# Substitutions in a minibinder against a DUF1643 domain-containing protein

The target is a DUF1643 domain-containing protein from Nostocales.

Target sequence: MEIKRYAEIDSTKKYRYLLGRKWDENLPQVTFVMLNPSTADDQKDDRTLTRCITFAKSWGYGSLEVVNLFAYRATDPDKLFQINDPVGSENNTWIQLAINRADLIIVAWGGNKYPTLKNRNAEVLSLISSLGKTLYSLGKLTADGHPRHPVRLSSSTERKPFIGLHHSNI

Starting binder sequence: SEEAEEQERRDKETIRELEEMSFAVAGMQQLLAGSGDEETKRMLALMKKSVQQALTDYLHLRREHQAAAQ

Computed backbone of the complex, before any changes:
């Protein structure tokens, strides 16, 4: 089956709101919520996307979508601190759309100072929780309590239920 | 310009309204998950797809208009 490829990139090409890959339309769909996009677009895969496809296929899924805490495209996440709007004006809407389509939601934005920039991790968790969906991480959390990024993880890493610090009792 | 600012305000309101419809459909799906009949659940799924498509189409149109204005 031919792989369907799509992306939602803004007119300036500085923001990527959504990335999609579909290889079996009869199987369920997974959405990954990561930190920010790098180089992948509707035609080109990067290392992170390749890892996500491997995970999704190993779990029996037929498609994936990627959304991000920040839609600003940058290989170096330190750039997120240097620009006026790292989130992007359409990003919350594309996150909502992707979460509503998902049969499984993996949070995988990594740790360090990045997910808390502009309180973004809490903001996105609040948005997702209002949609009534269960979240999973890839294995254990980082030392500072964030869901791990997929690139350095073994292909056999198990999904674990994720309970964000701000919405665990709501 | 004043026209661009007014269009941006109207666009934001339209997006918000479509997002609210999406939340309302999701809320109805949760309310009926254990007790709703199958026809009602199917109709809610169709409404969800329709709202998602409308929102997607609106965002694409808005993006095209913004690109043309630049």
């Amino acid at each position: 089956m031919e792989i369907k490829r799509y992306a939602e990139i803004d007119s300036t090409k500085k923001y990527r709101y959504l990335l999609g890959r579909k290889w079996d339309e009869n199987l369920p769909q997974v959405t990954f919520v990561m930190l920010n996009p790098s180089t992948a677009d509707d035609q080109k895969d990067d290392r992170t996307l390749t890892r996500c496809i491997t995970f999704a296929k190993s779990w029996g899924y037929g498609s994936l979508e990627v959304v991000n805490l920040f839609a600003y495209r940058a290989t170096d996440p330190d750039k997120l601190f240097q620009i006026n709007d790292p989130v992007g004006s359409e990003n919350n809407t594309w996150i909502q759309l992707a979460i509503n389509r998902a049969d499984l939601i993996i949070v995988a934005w990594g740790g360090n100072k990045y997910p808390t920039l502009k309180n973004r991790n809490a903001e996105v968790l609040s948005l997702i929780s209002s949609l009534g969906k269960t979240l999973y991480s890839l294995g254990k959390l980082t030392a500072d309590g964030h869901p791990r990024h997929p690139v350095r993880l073994s292909s056999s890493t198990e999904r674990k239920p994720f309970i964000g610090l701000h919405h665990s009792n709501i | 310009s004043e026209e661009a600012e007014e269009q941006e305000r109207r666009d934001k309101e339209t997006i918000r309204e479509l997002e609210e419809m999406s939340f309302a459909v999701a809320g109805m799906q949760q309310l009926l998950a254990g007790s709703g009949d199958e026809e009602t659940k199917r109709m809610l799924a169709l409404m969800k797809k329709s709202v998602q498509q409308a929102l997607t189409d609106y965002l694409h149109l808005r993006r095209e208009h913004q690109a043309a204005a630049q």

Nothing here is measured in a lab: both the structures and the effects of the substitutions are computational predictions.

## Round 1: L55M

Binder Leu55, on helix 2, rests against target Thr93 and Leu97. The L55M variant is predicted to lose affinity. Methionine still reaches Leu97 but no longer Thr93, suggesting that branched leucine spans these neighbouring turns of the target helix better than a flexible, unbranched chain. The starting design remains the running best.

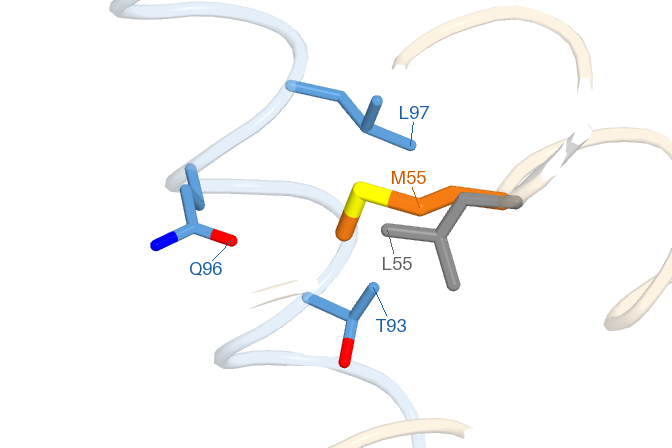
L55M with target Thr93, Gln96 and Leu97, showing the old side chain in gray, the new one in orange and target residues in blue. In every panel, a dashed line is a polar contact in that particular model; a bond that most other predictions lack is treated as absent in the text.

## Round 2: R63M

Binder Arg63, further along helix 2, forms salt bridges with target Glu8 and Glu90 and touches Asp10. The prediction classes R63M as affinity-reducing. Methionine contacts target Asp10 and Trp94 but cannot pair with either glutamate. Binder Arg62 picks up Glu90 and binder His60 meets Trp94, yet these gains apparently do not replace a positive charge between two acids. Arg63 stays.

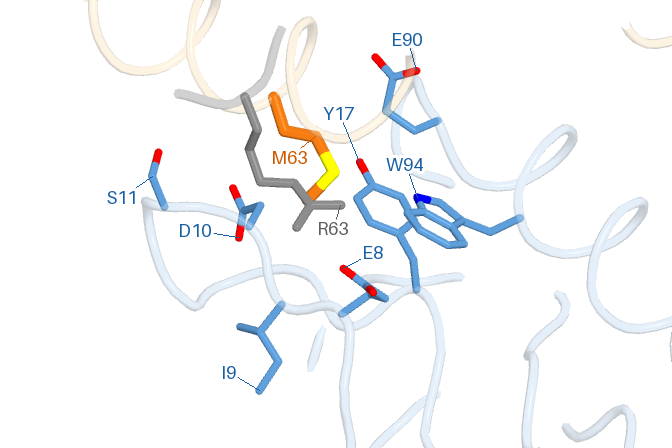
R63M among target Glu8, Asp10, Glu90 and Trp94.

## Round 3: H60F

Binder His60, on helix 2, lies against target Glu8 and hydrogen-bonds to it. The H60F variant is expected to bind far less tightly than the running best. The complex cannot be modelled reliably, so there are no new contacts to interpret. One plausible cause is that phenylalanine offers the carboxylate a ring with no hydrogen-bonding group. His60 is retained.

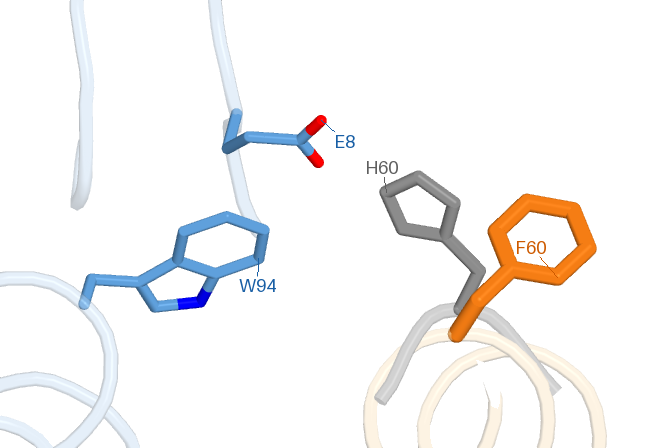
H60F near target Glu8 and Trp94.

## Round 4: E19P

Binder Glu19, on helix 1, hydrogen-bonds to target Thr93 and touches both Thr93 and Gln96. In the prediction, E19P loses affinity. Proline keeps only the Gln96 contact. It also lacks the backbone NH that a helix relies on, so strain in helix 1 may matter more than the missing side-chain bond. The substitution is dropped.

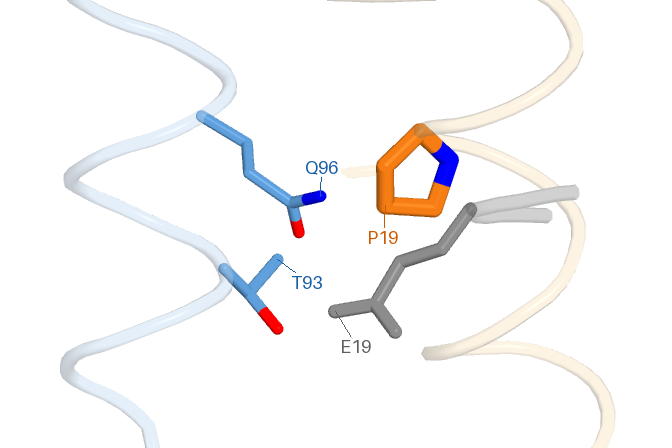
E19P opposite target Thr93 and Gln96.

## Round 5: R63W

Tryptophan replaces binder Arg63, the partner of target Glu8 and Glu90. The computed effect of R63W is affinity-reducing. The large ring spreads over target Glu8, Ile9, Asp10, Tyr17, Glu90 and Trp94 and hydrogen-bonds to Glu90. Binder Arg62 and His60 gain the same contacts as with methionine, while binder Leu59 leaves target Thr93. Broad coverage seems a poor trade for charge pairing in this acidic patch, and Arg63 stays.

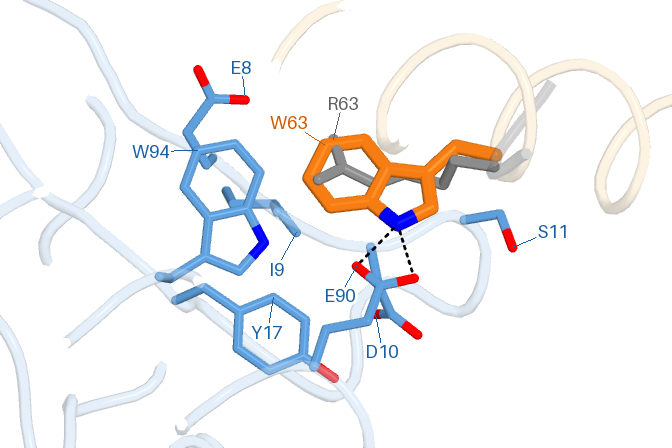
R63W with target Glu8, Ile9, Asp10, Tyr17, Glu90 and Trp94.

## Round 6: Q52E

Binder Gln52, on helix 2, leans on target Leu97. The Q52E variant is predicted to bind more tightly than the running best. Glutamate keeps that contact and adds a salt bridge to target Arg101. The two side chains have nearly the same shape, so the gain probably comes from adding a complementary charge without disturbing the fit. Q52E is carried forward.

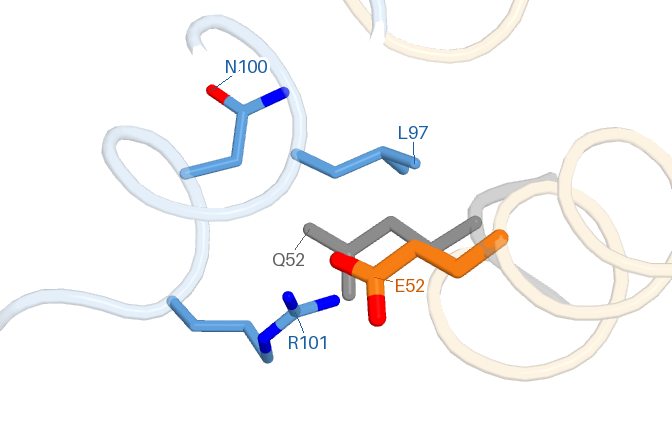
Q52E beside target Leu97, Asn100 and Arg101.

## Round 7: I15Y

Binder Ile15, on helix 1, only grazes target Thr93. As modelled, I15Y loses affinity. Tyrosine settles against Thr93 and hydrogen-bonds to it, but binder Glu19 loses its packing and backbone hydrogen bond with target Gln96, and binder Ser22 loses its bond to target Asn100. The bulkier residue may nudge the rest of helix 1 out of position. Ile15 is kept.

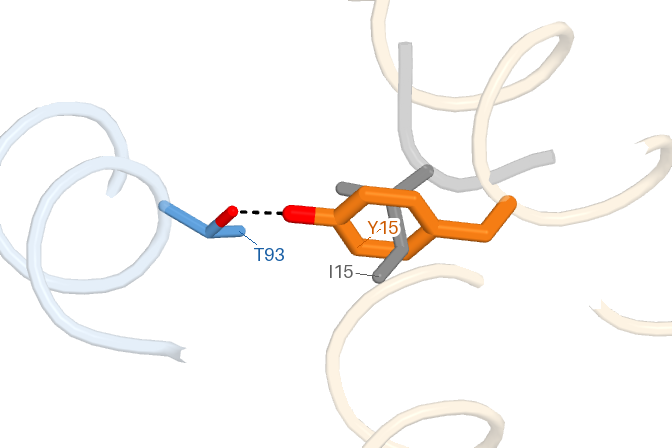
I15Y next to target Thr93.

## Round 8: E52H

Binder Glu52 touches target Leu97 and pairs with Arg101. E52H is predicted to be affinity-reducing. Histidine contacts target Leu97 and Asn100 but makes no salt bridge, and binder Glu19 loses contacts with target Thr93 and Gln96. Removing the negative charge is the likeliest cause. Glu52 stays.

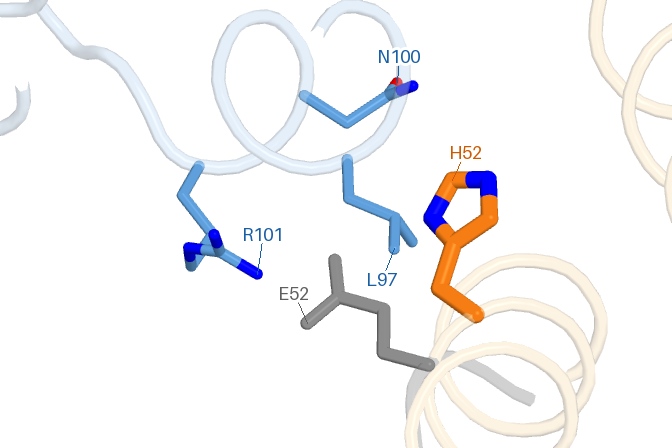
E52H with target Leu97, Asn100 and Arg101.

## Round 9: K48S

Binder Lys48, on helix 2, lies against target Asn100 and hydrogen-bonds to its backbone. The K48S variant is expected to bind about as tightly as the running best. Serine makes no lasting target contact, while binder Glu52 gains packing against target Arg101. The lysine's bond may be worth little, or the new packing may offset its loss. The running best keeps Lys48.

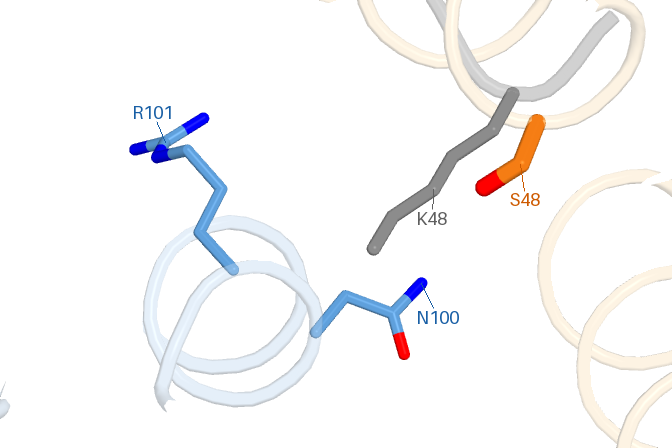
K48S near target Asn100 and Arg101.

## Round 10: E19Y

Binder Glu19 touches target Thr93 and Gln96, with a hydrogen bond to the first and a backbone hydrogen bond to the second. The E19Y variant roughly keeps its predicted affinity. Tyrosine, like proline, retains only packing against Gln96. Their different outcomes support the idea that proline's cost lies in the helix backbone. With no clear gain, Glu19 remains.

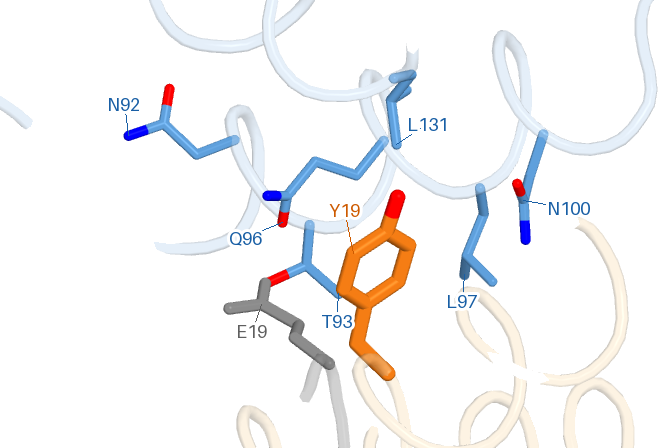
E19Y among target Thr93, Gln96, Leu97 and Asn100.

## Round 11: L55F

Phenylalanine replaces binder Leu55, which sits across target Thr93 and Leu97. The prediction classes L55F as strongly affinity-reducing. The ring touches both residues too, and binder Glu19 loses its packing on Thr93, which hardly explains so large a drop. A rigid aromatic ring may simply fit this spot poorly. Leu55 stays.

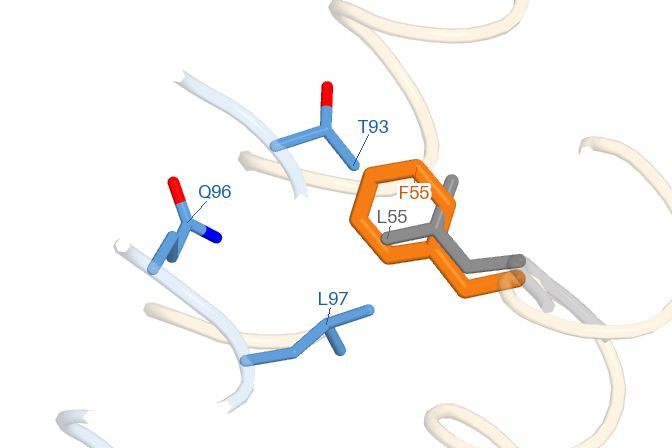
L55F against target Thr93, Gln96 and Leu97.

## Round 12: E52R

Arginine replaces binder Glu52, which contacts target Leu97 and forms a salt bridge with Arg101. The E52R variant is predicted to bind far less tightly than the running best. No trustworthy bound arrangement emerges. The likely problem is that an attraction to Arg101 becomes a repulsion between two positive charges. Glu52 is retained.

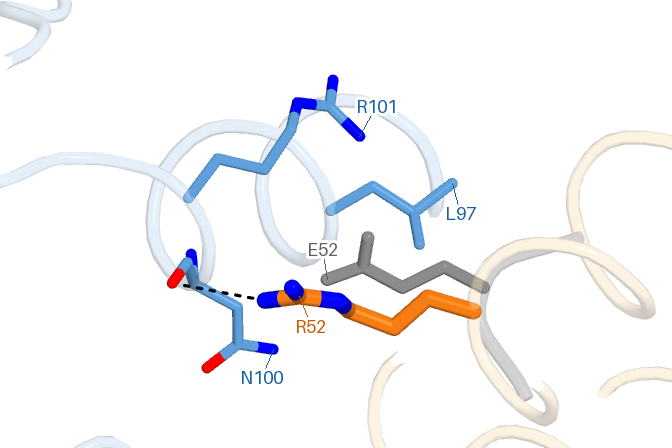
E52R near target Leu97, Asn100 and Arg101.

## Round 13: E52D

Aspartate offers the same charge as binder Glu52, the neighbour of target Leu97 and Arg101. The E52D variant is computed to lose affinity. It still touches Leu97, but the salt bridge is gone. Binder Lys48 also loses its bond to target Asn100, while binder His60 gains contact with target Trp94. One methylene shorter, aspartate probably cannot reach Arg101, so length appears to matter alongside charge. Glu52 stays.

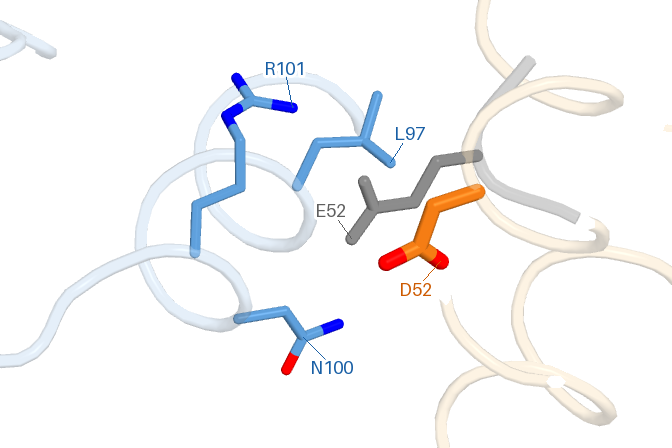
E52D beside target Leu97, Asn100 and Arg101.

## Round 14: F23N

Binder Phe23, on helix 1, rests on target Leu131. The predicted effect of F23N is affinity-enhancing. Asparagine still touches Leu131 and adds hydrogen bonds to target Gln96 and Asn100. Binder Glu19 exchanges its packing and backbone bond with Gln96 for a side-chain hydrogen bond. An amide can both donate and accept hydrogen bonds, which likely suits these two target amides better than a nonpolar ring does. F23N joins Q52E in the running best.

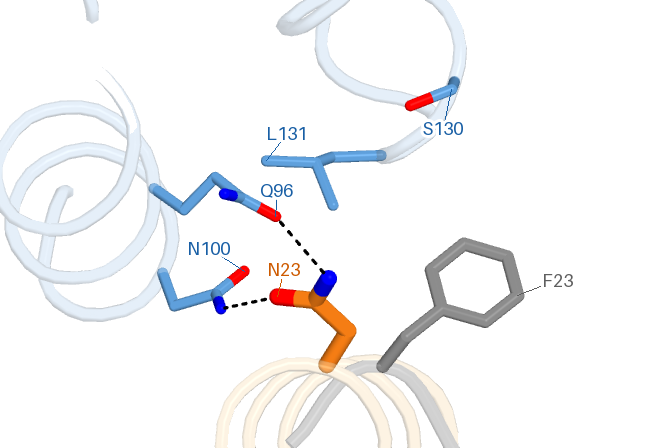
F23N with target Gln96, Asn100, Ser130 and Leu131.

## Round 15: E52L

Binder Glu52 now lies against both target Leu97 and Arg101, with its salt bridge intact. The E52L variant is expected to bind far less tightly than the running best. Leucine touches target Leu97 and Asn100 but cannot pair with Arg101, and binder Asn23 loses its hold on target Gln96, Asn100 and Leu131. The salt bridge may therefore help position helix 1 as well. The substitution is discarded.

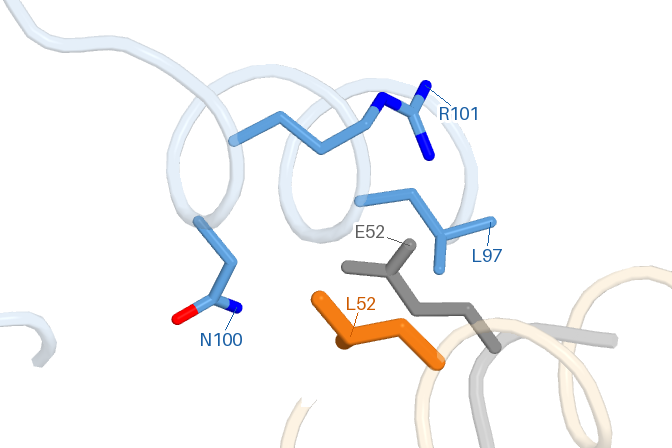
E52L opposite target Leu97, Asn100 and Arg101.

## Round 16: L55M

Methionine again replaces binder Leu55 over target Thr93 and Leu97, this time alongside Q52E and F23N. The variant is predicted to lose a great deal of affinity. As before, only the Leu97 contact survives. Binder Asn23 also loses its bond to target Asn100, although binder Glu19 and Arg63 gain contacts with target Gln96 and Asp10, respectively. That broken bond, which the starting design does not have, may explain the steeper drop than in round 1. Leu55 stays.

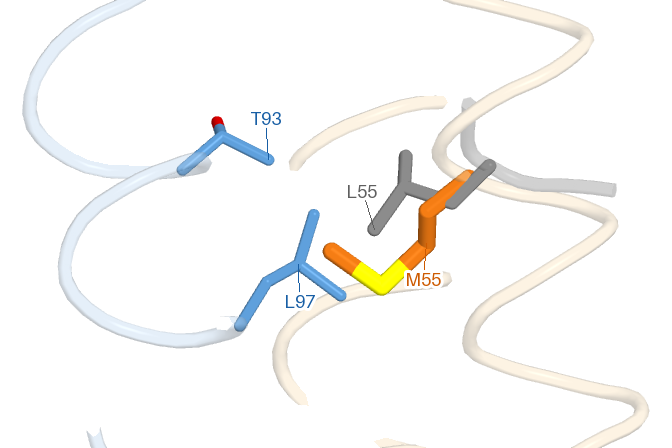
L55M beside target Thr93 and Leu97.

## Round 17: Q66L

Binder Gln66, near the end of helix 2, has no persistent contact with the target. The prediction classes Q66L as affinity-enhancing. Leucine has no such contact either, but binder Arg62 gains a hydrogen bond to target Ser89. Any benefit looks indirect: leucine favors helices and may steady this stretch, though the contacts do not establish that. Q66L is carried forward.

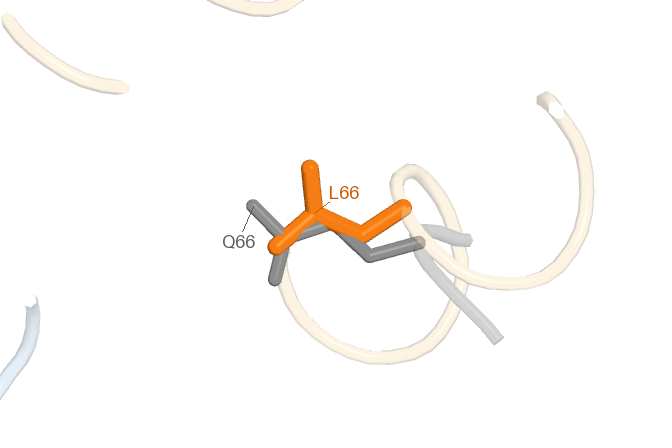
Q66L on the binder, with no target residue close enough to be drawn.

## The resulting design: F23N, Q52E and Q66L

The best design overall carries these three substitutions. It is predicted to bind far better than the start, and its interface is modelled with confidence.

Final binder sequence: SEEAEEQERRDKETIRELEEMSNAVAGMQQLLAGSGDEETKRMLALMKKSVEQALTDYLHLRREHLAAAQ

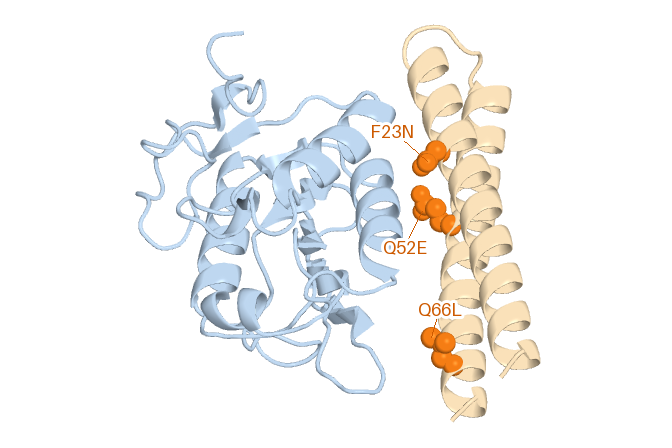
The final complex, with the target in pale blue, the binder in pale orange and the side chains from F23N, Q52E and Q66L as orange spheres.

## What this target wants from a binder

The predictions favor a compact, mostly nonpolar centre on helix 2, where binder Leu55, Thr56 and Leu59 cover target Thr93, Trp94 and Leu97. Of these binder positions only 55 is varied, and leucine beats both methionine and phenylalanine.

On either side, they favor complementary charges with enough reach: binder Glu52 for target Arg101, and binder Arg63 for target Glu8 and Glu90, with binder His60 also hydrogen-bonding to Glu8. On helix 1, asparagine is preferred to phenylalanine at position 23, facing target Gln96 and Asn100. The binder tolerates tyrosine at 19 and serine at 48, and leucine at 66 seems to help from outside the interface.

The changes to avoid in the binder, according to the predictions, are removing, shortening or reversing the acidic side chain at 52, putting hydrophobic residues at 60 or 63, and placing proline at 19 or tyrosine at 15. Extra contacts from a large ring do not appear to pay when they displace well-matched polar pairs.